Minibinder design against an SCP domain-containing protein from Alphaproteobacteria

Target sequence: MTPPQDSRPSASVEVRLLDAHNAERRRVGAPPLVWSADLEVEARVWARELMATRRFAHDPRPHGHGENLWTGWGDRVWTPEEMVEDWTRQRTDYRPGVFPNVSRTGNWTAVGHYTQLIWSGTTHVGCAIEAREGQQLLACRYSPPGNVDGRRP

Starting binder: RELTLEVRALDDPDELAREIVRRVKAEFPDGDIDDDELLAAFRRPVAFFPPDGIFEIRFSEEDLSPPRRGGRRSRSRRLNFRFTDLGR

Computed backbone of the complex, before any changes:
Amino acid sequence: MTPPQDSRPSASVEVRLLDAHNAERRRVGAPPLVWSADLEVEARVWARELMATRRFAHDPRPHGHGENLWTGWGDRVWTPEEMVEDWTRQRTDYRPGVFPNVSRTGNWTAVGHYTQLIWSGTTHVGCAIEAREGQQLLACRYSPPGNVDGRRP
Amino acid sequence: RELTLEVRALDDPDELAREIVRRVKAEFPDGDIDDDELLAAFRRPVAFFPPDGIFEIRFSEEDLSPPRRGGRRSRSRRLNFRFTDLGR
Repeated sequence: MTPPQDSRPSASVEVRLLDAHNAERRRVGAPPLVWSADLEVEARVWARELMATRRFAHDPRPHGHGENLWTGWGDRVWTPEEMVEDWTRQRTDYRPGVFPNVSRTGNWTAVGHYTQLIWSGTTHVGCAIEAREGQQLLACRYSPPGNVDGRRP
Repeated sequence: RELTLEVRALDDPDELAREIVRRVKAEFPDGDIDDDELLAAFRRPVAFFPPDGIFEIRFSEEDLSPPRRGGRRSRSRRLNFRFTDLGR
């Protein structure tokens, strides 16, 4: 990032989040994602809603898009890479197969952030990080959605 | 080292926070962290989860280790932890 020119947020959050996704996608042979400003707006709206209403839950009306969420508390400021790593570390329980049969332990929810992250049919991602009162919250939206029953990631 | 817990949200957030403290103490039985400090740290975040939600909590082992010498932890006033939802 070149020096900031005004009161902008961190200039590299988008690039860092995208690079973290695409590093793992490259490792597993999935095509890279492209950033979507529209998905970013959706993610920011939902992240702000969650913060304002003190909730941590998936959007009940996500416009047919996939969604990964993350939140953290404390004095620490979490990096985009650390947030995405909490999703990619789920690969230790991942078993290739037909969704939802993609977990070594039989519970797809233990790997669901990872399978969305590497989903080969997904082409676009957009995310937002919101921070307030010792909390950070990351929301990412994916199009087309992953984690589709009967398909492979 | 990080501690990872998978928990199901309860209707009563105070009960959920107590369950999390119980599990943390079971994982680190030799730890010297104040039970009331743990409870206070989890009470507010766990209230964010609707009943029946399943989530995964992670925190660093350093936050759960007792101070090397007596007294309070050096400068930290808050425990650090983060969550991902595991479904629904």

All structures and binding effects described here are computed predictions, not measurements.

Trial 1 makes E56N, R77K and N80Y in the starting binder, the first parent. Strand residue E56 grazes target Q90, loop residue R77 grazes target D75, and loop residue N80 hydrogen-bonds to the backbone of target D75 and R76. Predicted affinity is much lower. No reliable pose emerges. Losing the N80 hydrogen bonds may matter, but the changes cannot be separated.

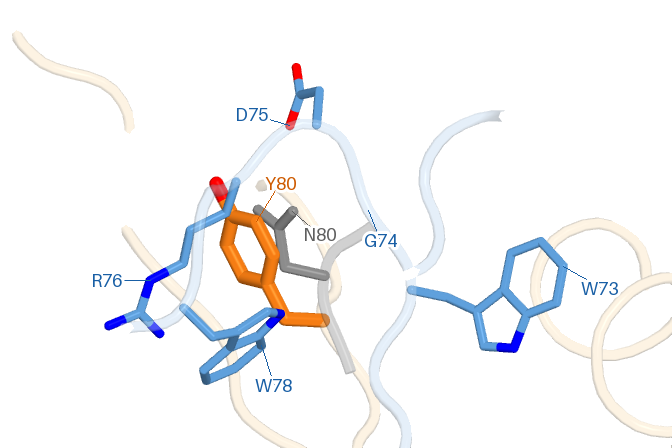
N80Y near target D75 and R76, with the old side chain gray, the new one orange and target residues blue. In every panel, a dashed line is a polar contact in that particular model; some don't hold up in repeat predictions, and the text doesn't count them.

Trial 2 combines R44E, F48M and D85L. In the binder's second helix, R44 sits near the like-charged target R54, and F48 rests against target R54, R55, W73 and Q135. In the third strand, D85 hydrogen-bonds to target H58 and H113. Predicted affinity is higher, and this becomes the parent. E44 forms salt bridges with target R54 and R132 and touches W73. M48 adds packing against target F56, while L85 lies against target F56, A57 and H58. Turning repulsion into attraction plausibly helps, as may the nonpolar packing.

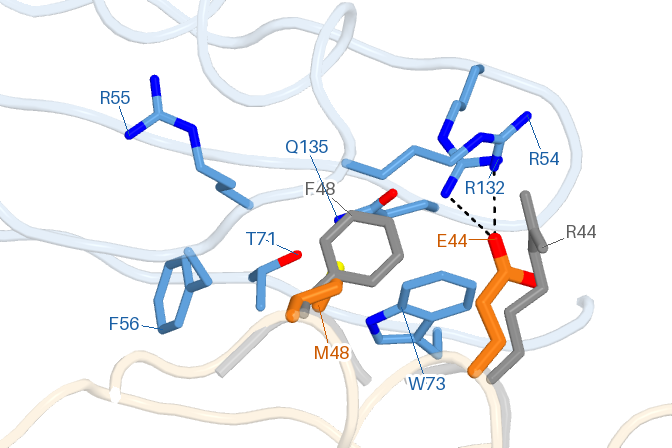
F48M and R44E with target R54, F56, W73 and R132.

Trial 3 tests R88K at the binder's C-terminus, where arginine leans on target H58. Predicted affinity is about the same, so the parent stays. Lysine touches target W108 instead, apparently an even trade.

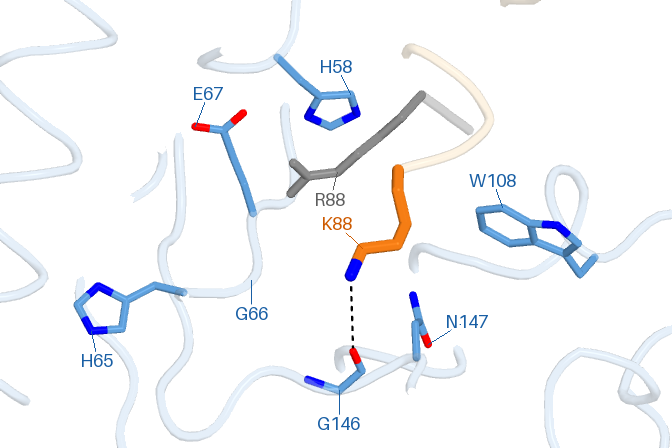
R88K with target H58 and W108.

Trial 4 makes P45L in the second helix, where proline lies against target W73. Predicted affinity drops. Leucine still meets W73, but binder E44 loses target R132, binder M48 loses target F56, and binder F81 loses its packing on W73. The larger side chain probably unsettles its neighbors.

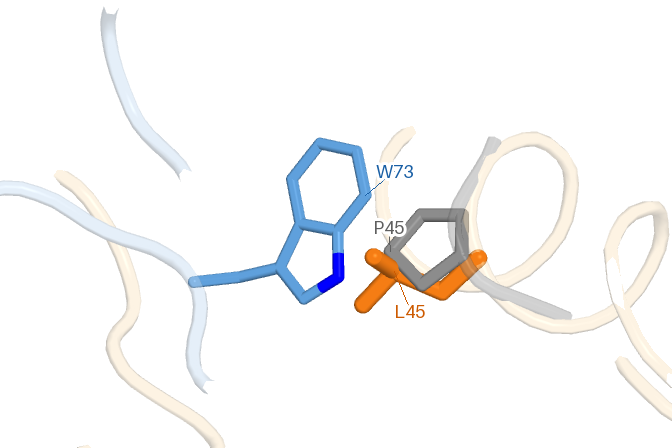
P45L beside target W73.

Trial 5 pairs F49H with R88K. Loop residue F49 contacts target F56, and R88 contacts target H58. The result is much lower predicted affinity. H49 only brushes F56, and K88 again meets target W108. Since R88K alone is neutral, the more polar histidine is the likely cause.

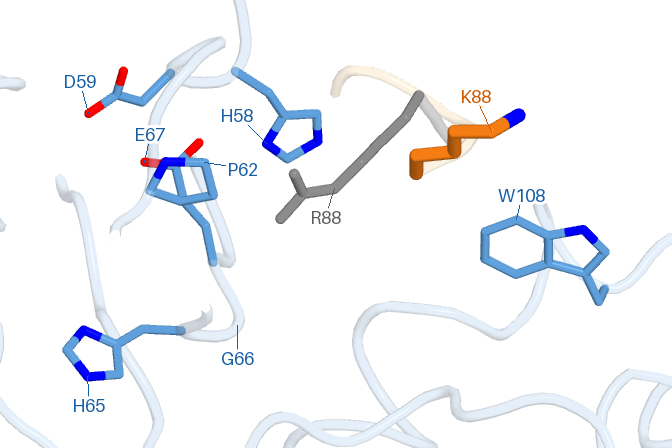
R88K with target H58, E67 and W108.

Trial 6 makes three loop changes, D63N, L86V and R88S. D63 lightly touches target R76, L86 skims target Q90, T109 and H113, and R88 rests on target H58. Predicted affinity falls sharply. The variant has no dependable pose, and these mostly light contacts do not explain why.

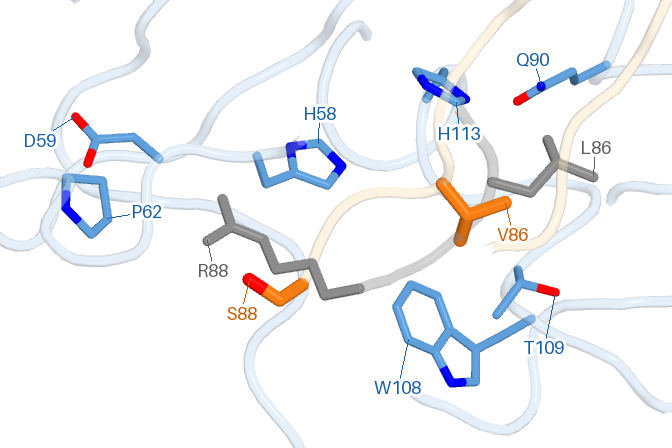
R88S and L86V, overlaid on the parent's pose, near target H58, T109 and H113.

Trial 7 is E44N, replacing the glutamate that pairs with target R54 and R132. Predicted affinity is far lower. The binder finds no convincing pose. Neutral asparagine cannot form salt bridges, which probably contributes, although the starting binder docks without them.

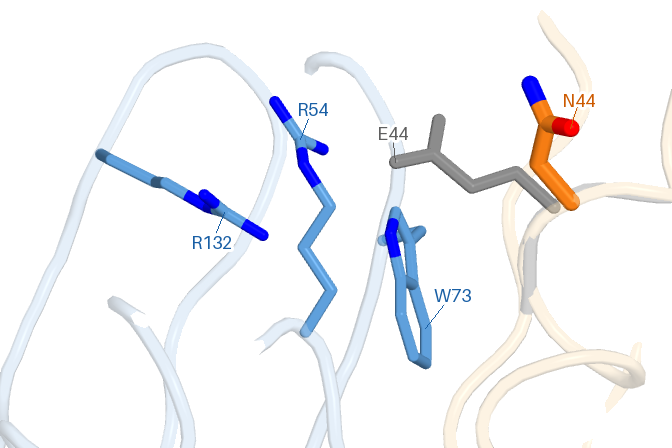
E44N with target R54, W73 and R132.

Trial 8 tries E44M at that same position beside target R54, R132 and W73. Predicted affinity comes out lower. Methionine keeps the W73 contact but loses the salt bridges. Together with E44N, this suggests that negative charge matters here and that packing only partly compensates.

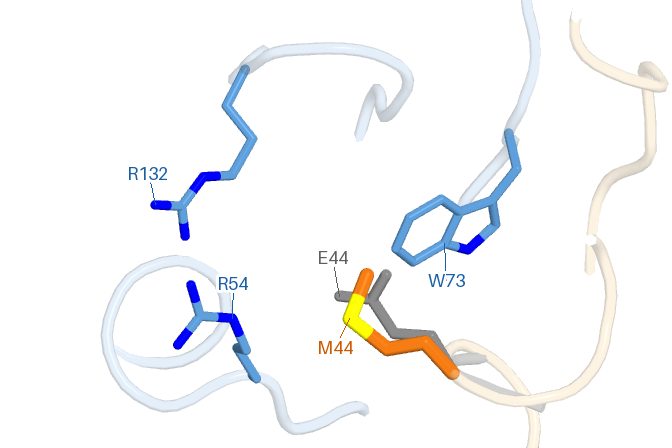
E44M with target R54, W73 and R132.

Trial 9 makes R82F and L86A. In the third strand, R82 lies against target W70 and W78 and forms a salt bridge with target D86, while L86 skims target Q90, T109 and H113. The pair lowers predicted affinity. The pose shifts, F82 moves to target Q90 and H113, and A86 has no lasting contact. New hydrogen bonds from binder S76 and R77 apparently fail to make up for the lost contacts.

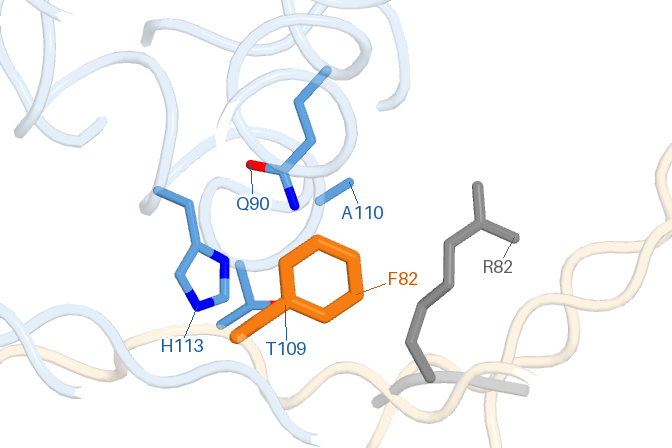
R82F near target Q90 and H113, with the parent overlaid on the variant's pose.

Trial 10 combines P45M, R82N and L86W. P45 touches target W73, R82 meets target W70, W78 and D86, and L86 sits loosely by target T109. Predicted affinity is much lower. N82 keeps W70 but has only a hydrogen bond to D86, and binder W86 settles against target T109, G112 and H113. M45 still touches W73, yet binder E44 and M48 lose target R132 and F56, respectively. That echoes P45L, so the changes at 45 and 82 may both cost something.

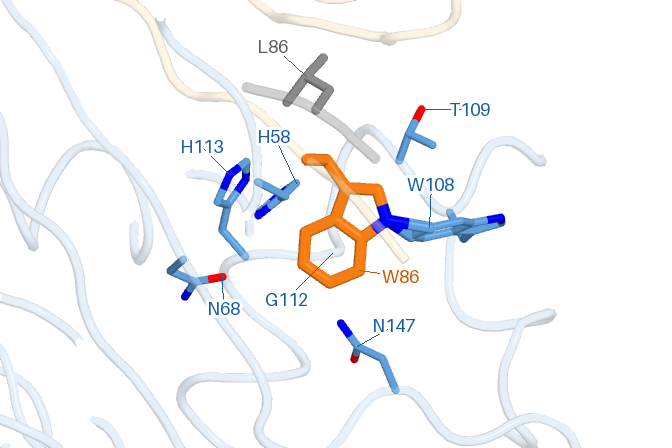
L86W with target T109, G112 and H113.

Trial 11 tests L79Y, at a loop residue that just reaches target W73 and G74. Predicted affinity drops steeply. No reliable pose remains, which such slight contacts do not explain.

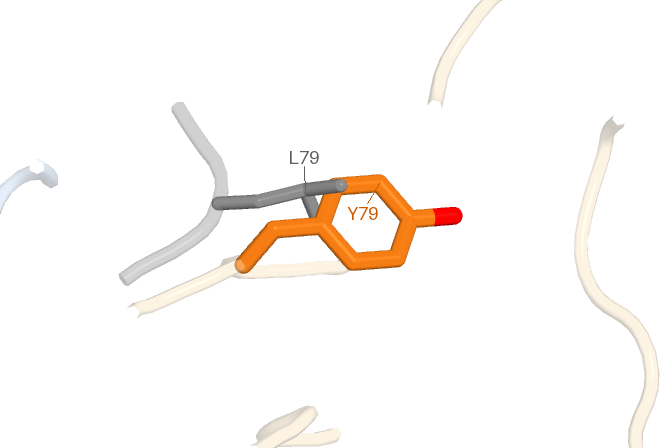
L79Y, with no target residue close enough to draw.

Trial 12 makes F81W in the third strand, where phenylalanine lies against target W73 and shares a backbone hydrogen bond with it. The variant has lower predicted affinity. Tryptophan keeps both interactions, so the contacts leave the loss unexplained.

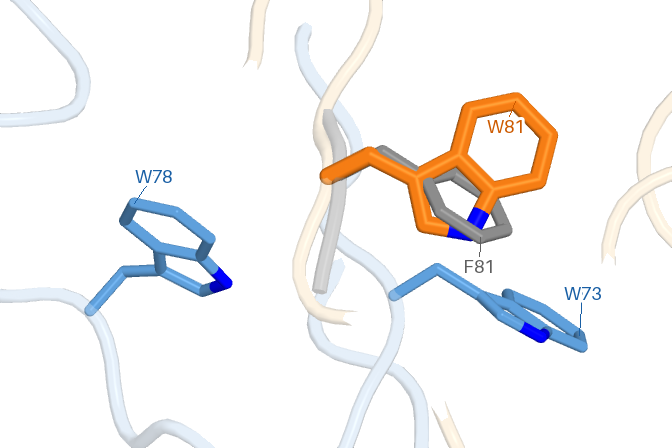
F81W with target W73 and W78.

Trial 13 makes E56W, N80F and L86F. E56 and L86 both graze target Q90, and N80 hydrogen-bonds to the backbone of target D75 and R76. Predicted affinity is lower. W56 reaches target A110, F80 target W78, and F86 target W108. The added aromatic packing may not repay the hydrogen bonds that phenylalanine cannot make at 80.

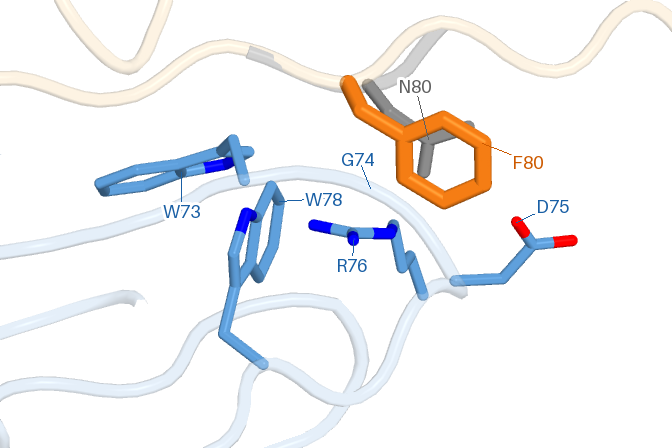
N80F with target D75, R76 and W78.

Trial 14 is R58Q in the second strand. The arginine lies against target D86 and R89, forming a salt bridge with the first while sharing the charge of the second. Predicted affinity falls a long way. There is no trustworthy pose, perhaps because the smaller glutamine covers this patch poorly.

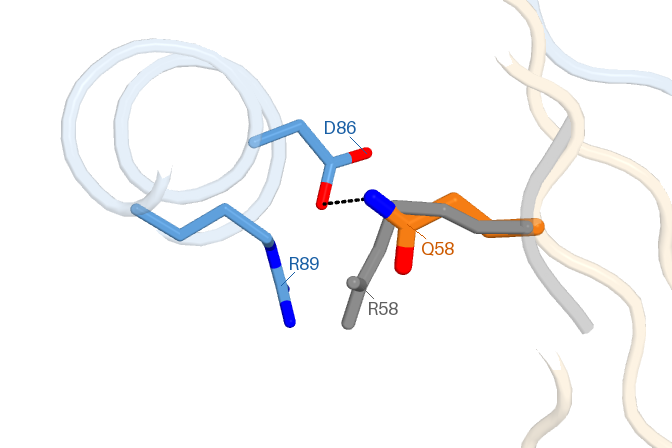
R58Q with target D86 and R89.

Trial 15 pairs E44Y with R82H. E44 forms salt bridges with target R54 and R132, and R82 with target D86. Predicted affinity is far lower. The complex has no settled pose. Losing charge pairs at both sites is a plausible cause, though neither change is isolated.

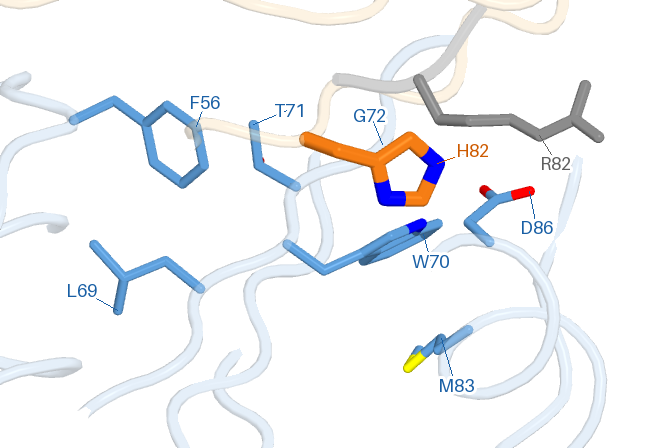
R82H, overlaid on the parent's pose, near target W70 and D86.

Trial 16 tests M48Q. The helix methionine touches target R54, R55, F56 and W73, with a backbone hydrogen bond to F56. Predicted affinity is higher, making this the parent. Glutamine gives up packing on F56, keeps the rest and adds a hydrogen bond to target Q135. Its amide probably suits this partly polar site. Elsewhere, binder E2 and D63 gain salt bridges with target R89 and R76, respectively, and binder R78 reaches target E133.

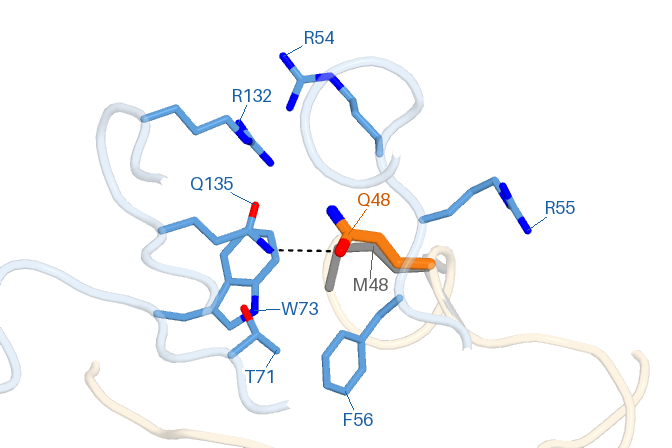
M48Q with target R54, R55, W73 and Q135.

Trial 17 makes R58Y, replacing the arginine that pairs with target D86 and lies against target R89. Predicted affinity is essentially unchanged, and the parent stays. Tyrosine contacts both residues without the salt bridge or the repulsion. Set beside R58Q, this suggests that a large side chain matters more than charge here.

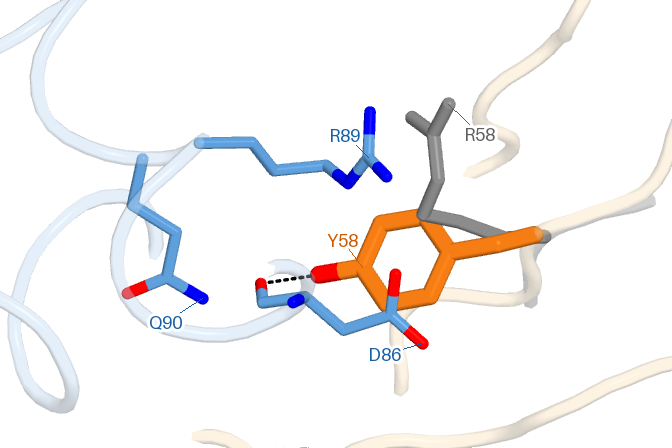
R58Y with target D86, R89 and Q90.

Trial 18 combines D63Q and F83I. Loop residue D63 forms a salt bridge with target R76. Strand residue F83 lies against target T71 and W73 and shares a backbone hydrogen bond with T71. Predicted affinity is higher, and both changes are kept. Q63 has no lasting contact, while I83 holds on to T71 and trades W73 for target F56. Binder F55 takes over from F49 against F56, and binder G87 gains a backbone hydrogen bond with target T109. Isoleucine's preference for strands may help, but neither change can be credited alone.

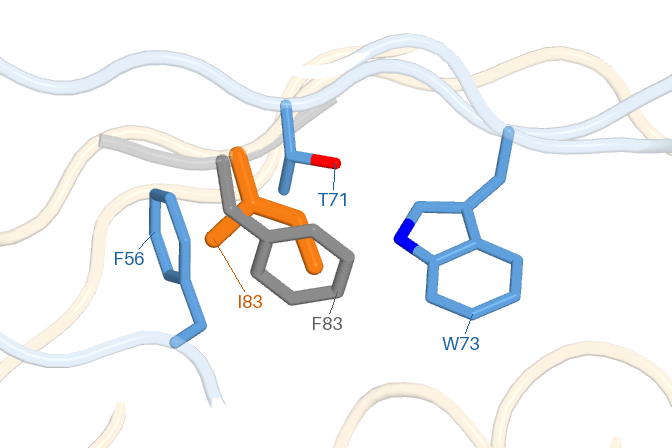
F83I with target F56, T71 and W73.

The trial 18 design is the best overall. It carries R44E, F48Q, D63Q, F83I and D85L, with a confidently modelled interface and much higher predicted affinity than the start.

Final binder: RELTLEVRALDDPDELAREIVRRVKAEFPDGDIDDDELLAAFREPVAQFPPDGIFEIRFSEEQLSPPRRGGRRSRSRRLNFRITLLGR

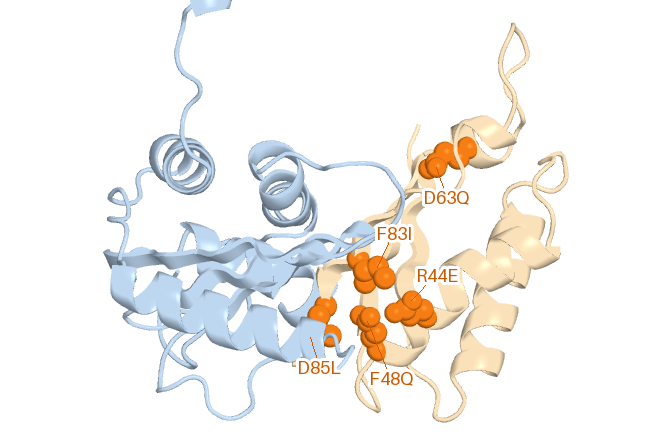
The final complex, with the target pale blue, the binder pale orange and the changed side chains as orange spheres.

Against this target, the predictions favor a binder strand that pairs through its backbone with target T71 and W73. Along it, they favor phenylalanine at 81, arginine at 82 facing target D86, and nonpolar residues at 83 and 85 against target F56, though the changes at those last two positions are never tested alone. On the helix, they favor glutamate at 44 for target R54 and R132, compact proline at 45 against target W73, and glutamine at 48 for target Q135. Position 58 appears to need a large side chain, arginine or tyrosine, over target D86 and R89, and asparagine at 80 suits the backbone of target D75 and R76.

The predictions disfavor neutral residues at 44, larger ones at 45 and 81, histidine at 49, glutamine at 58 and tyrosine at 79. Every variant replacing N80, R82 or L86 also has lower predicted affinity, though always alongside other changes.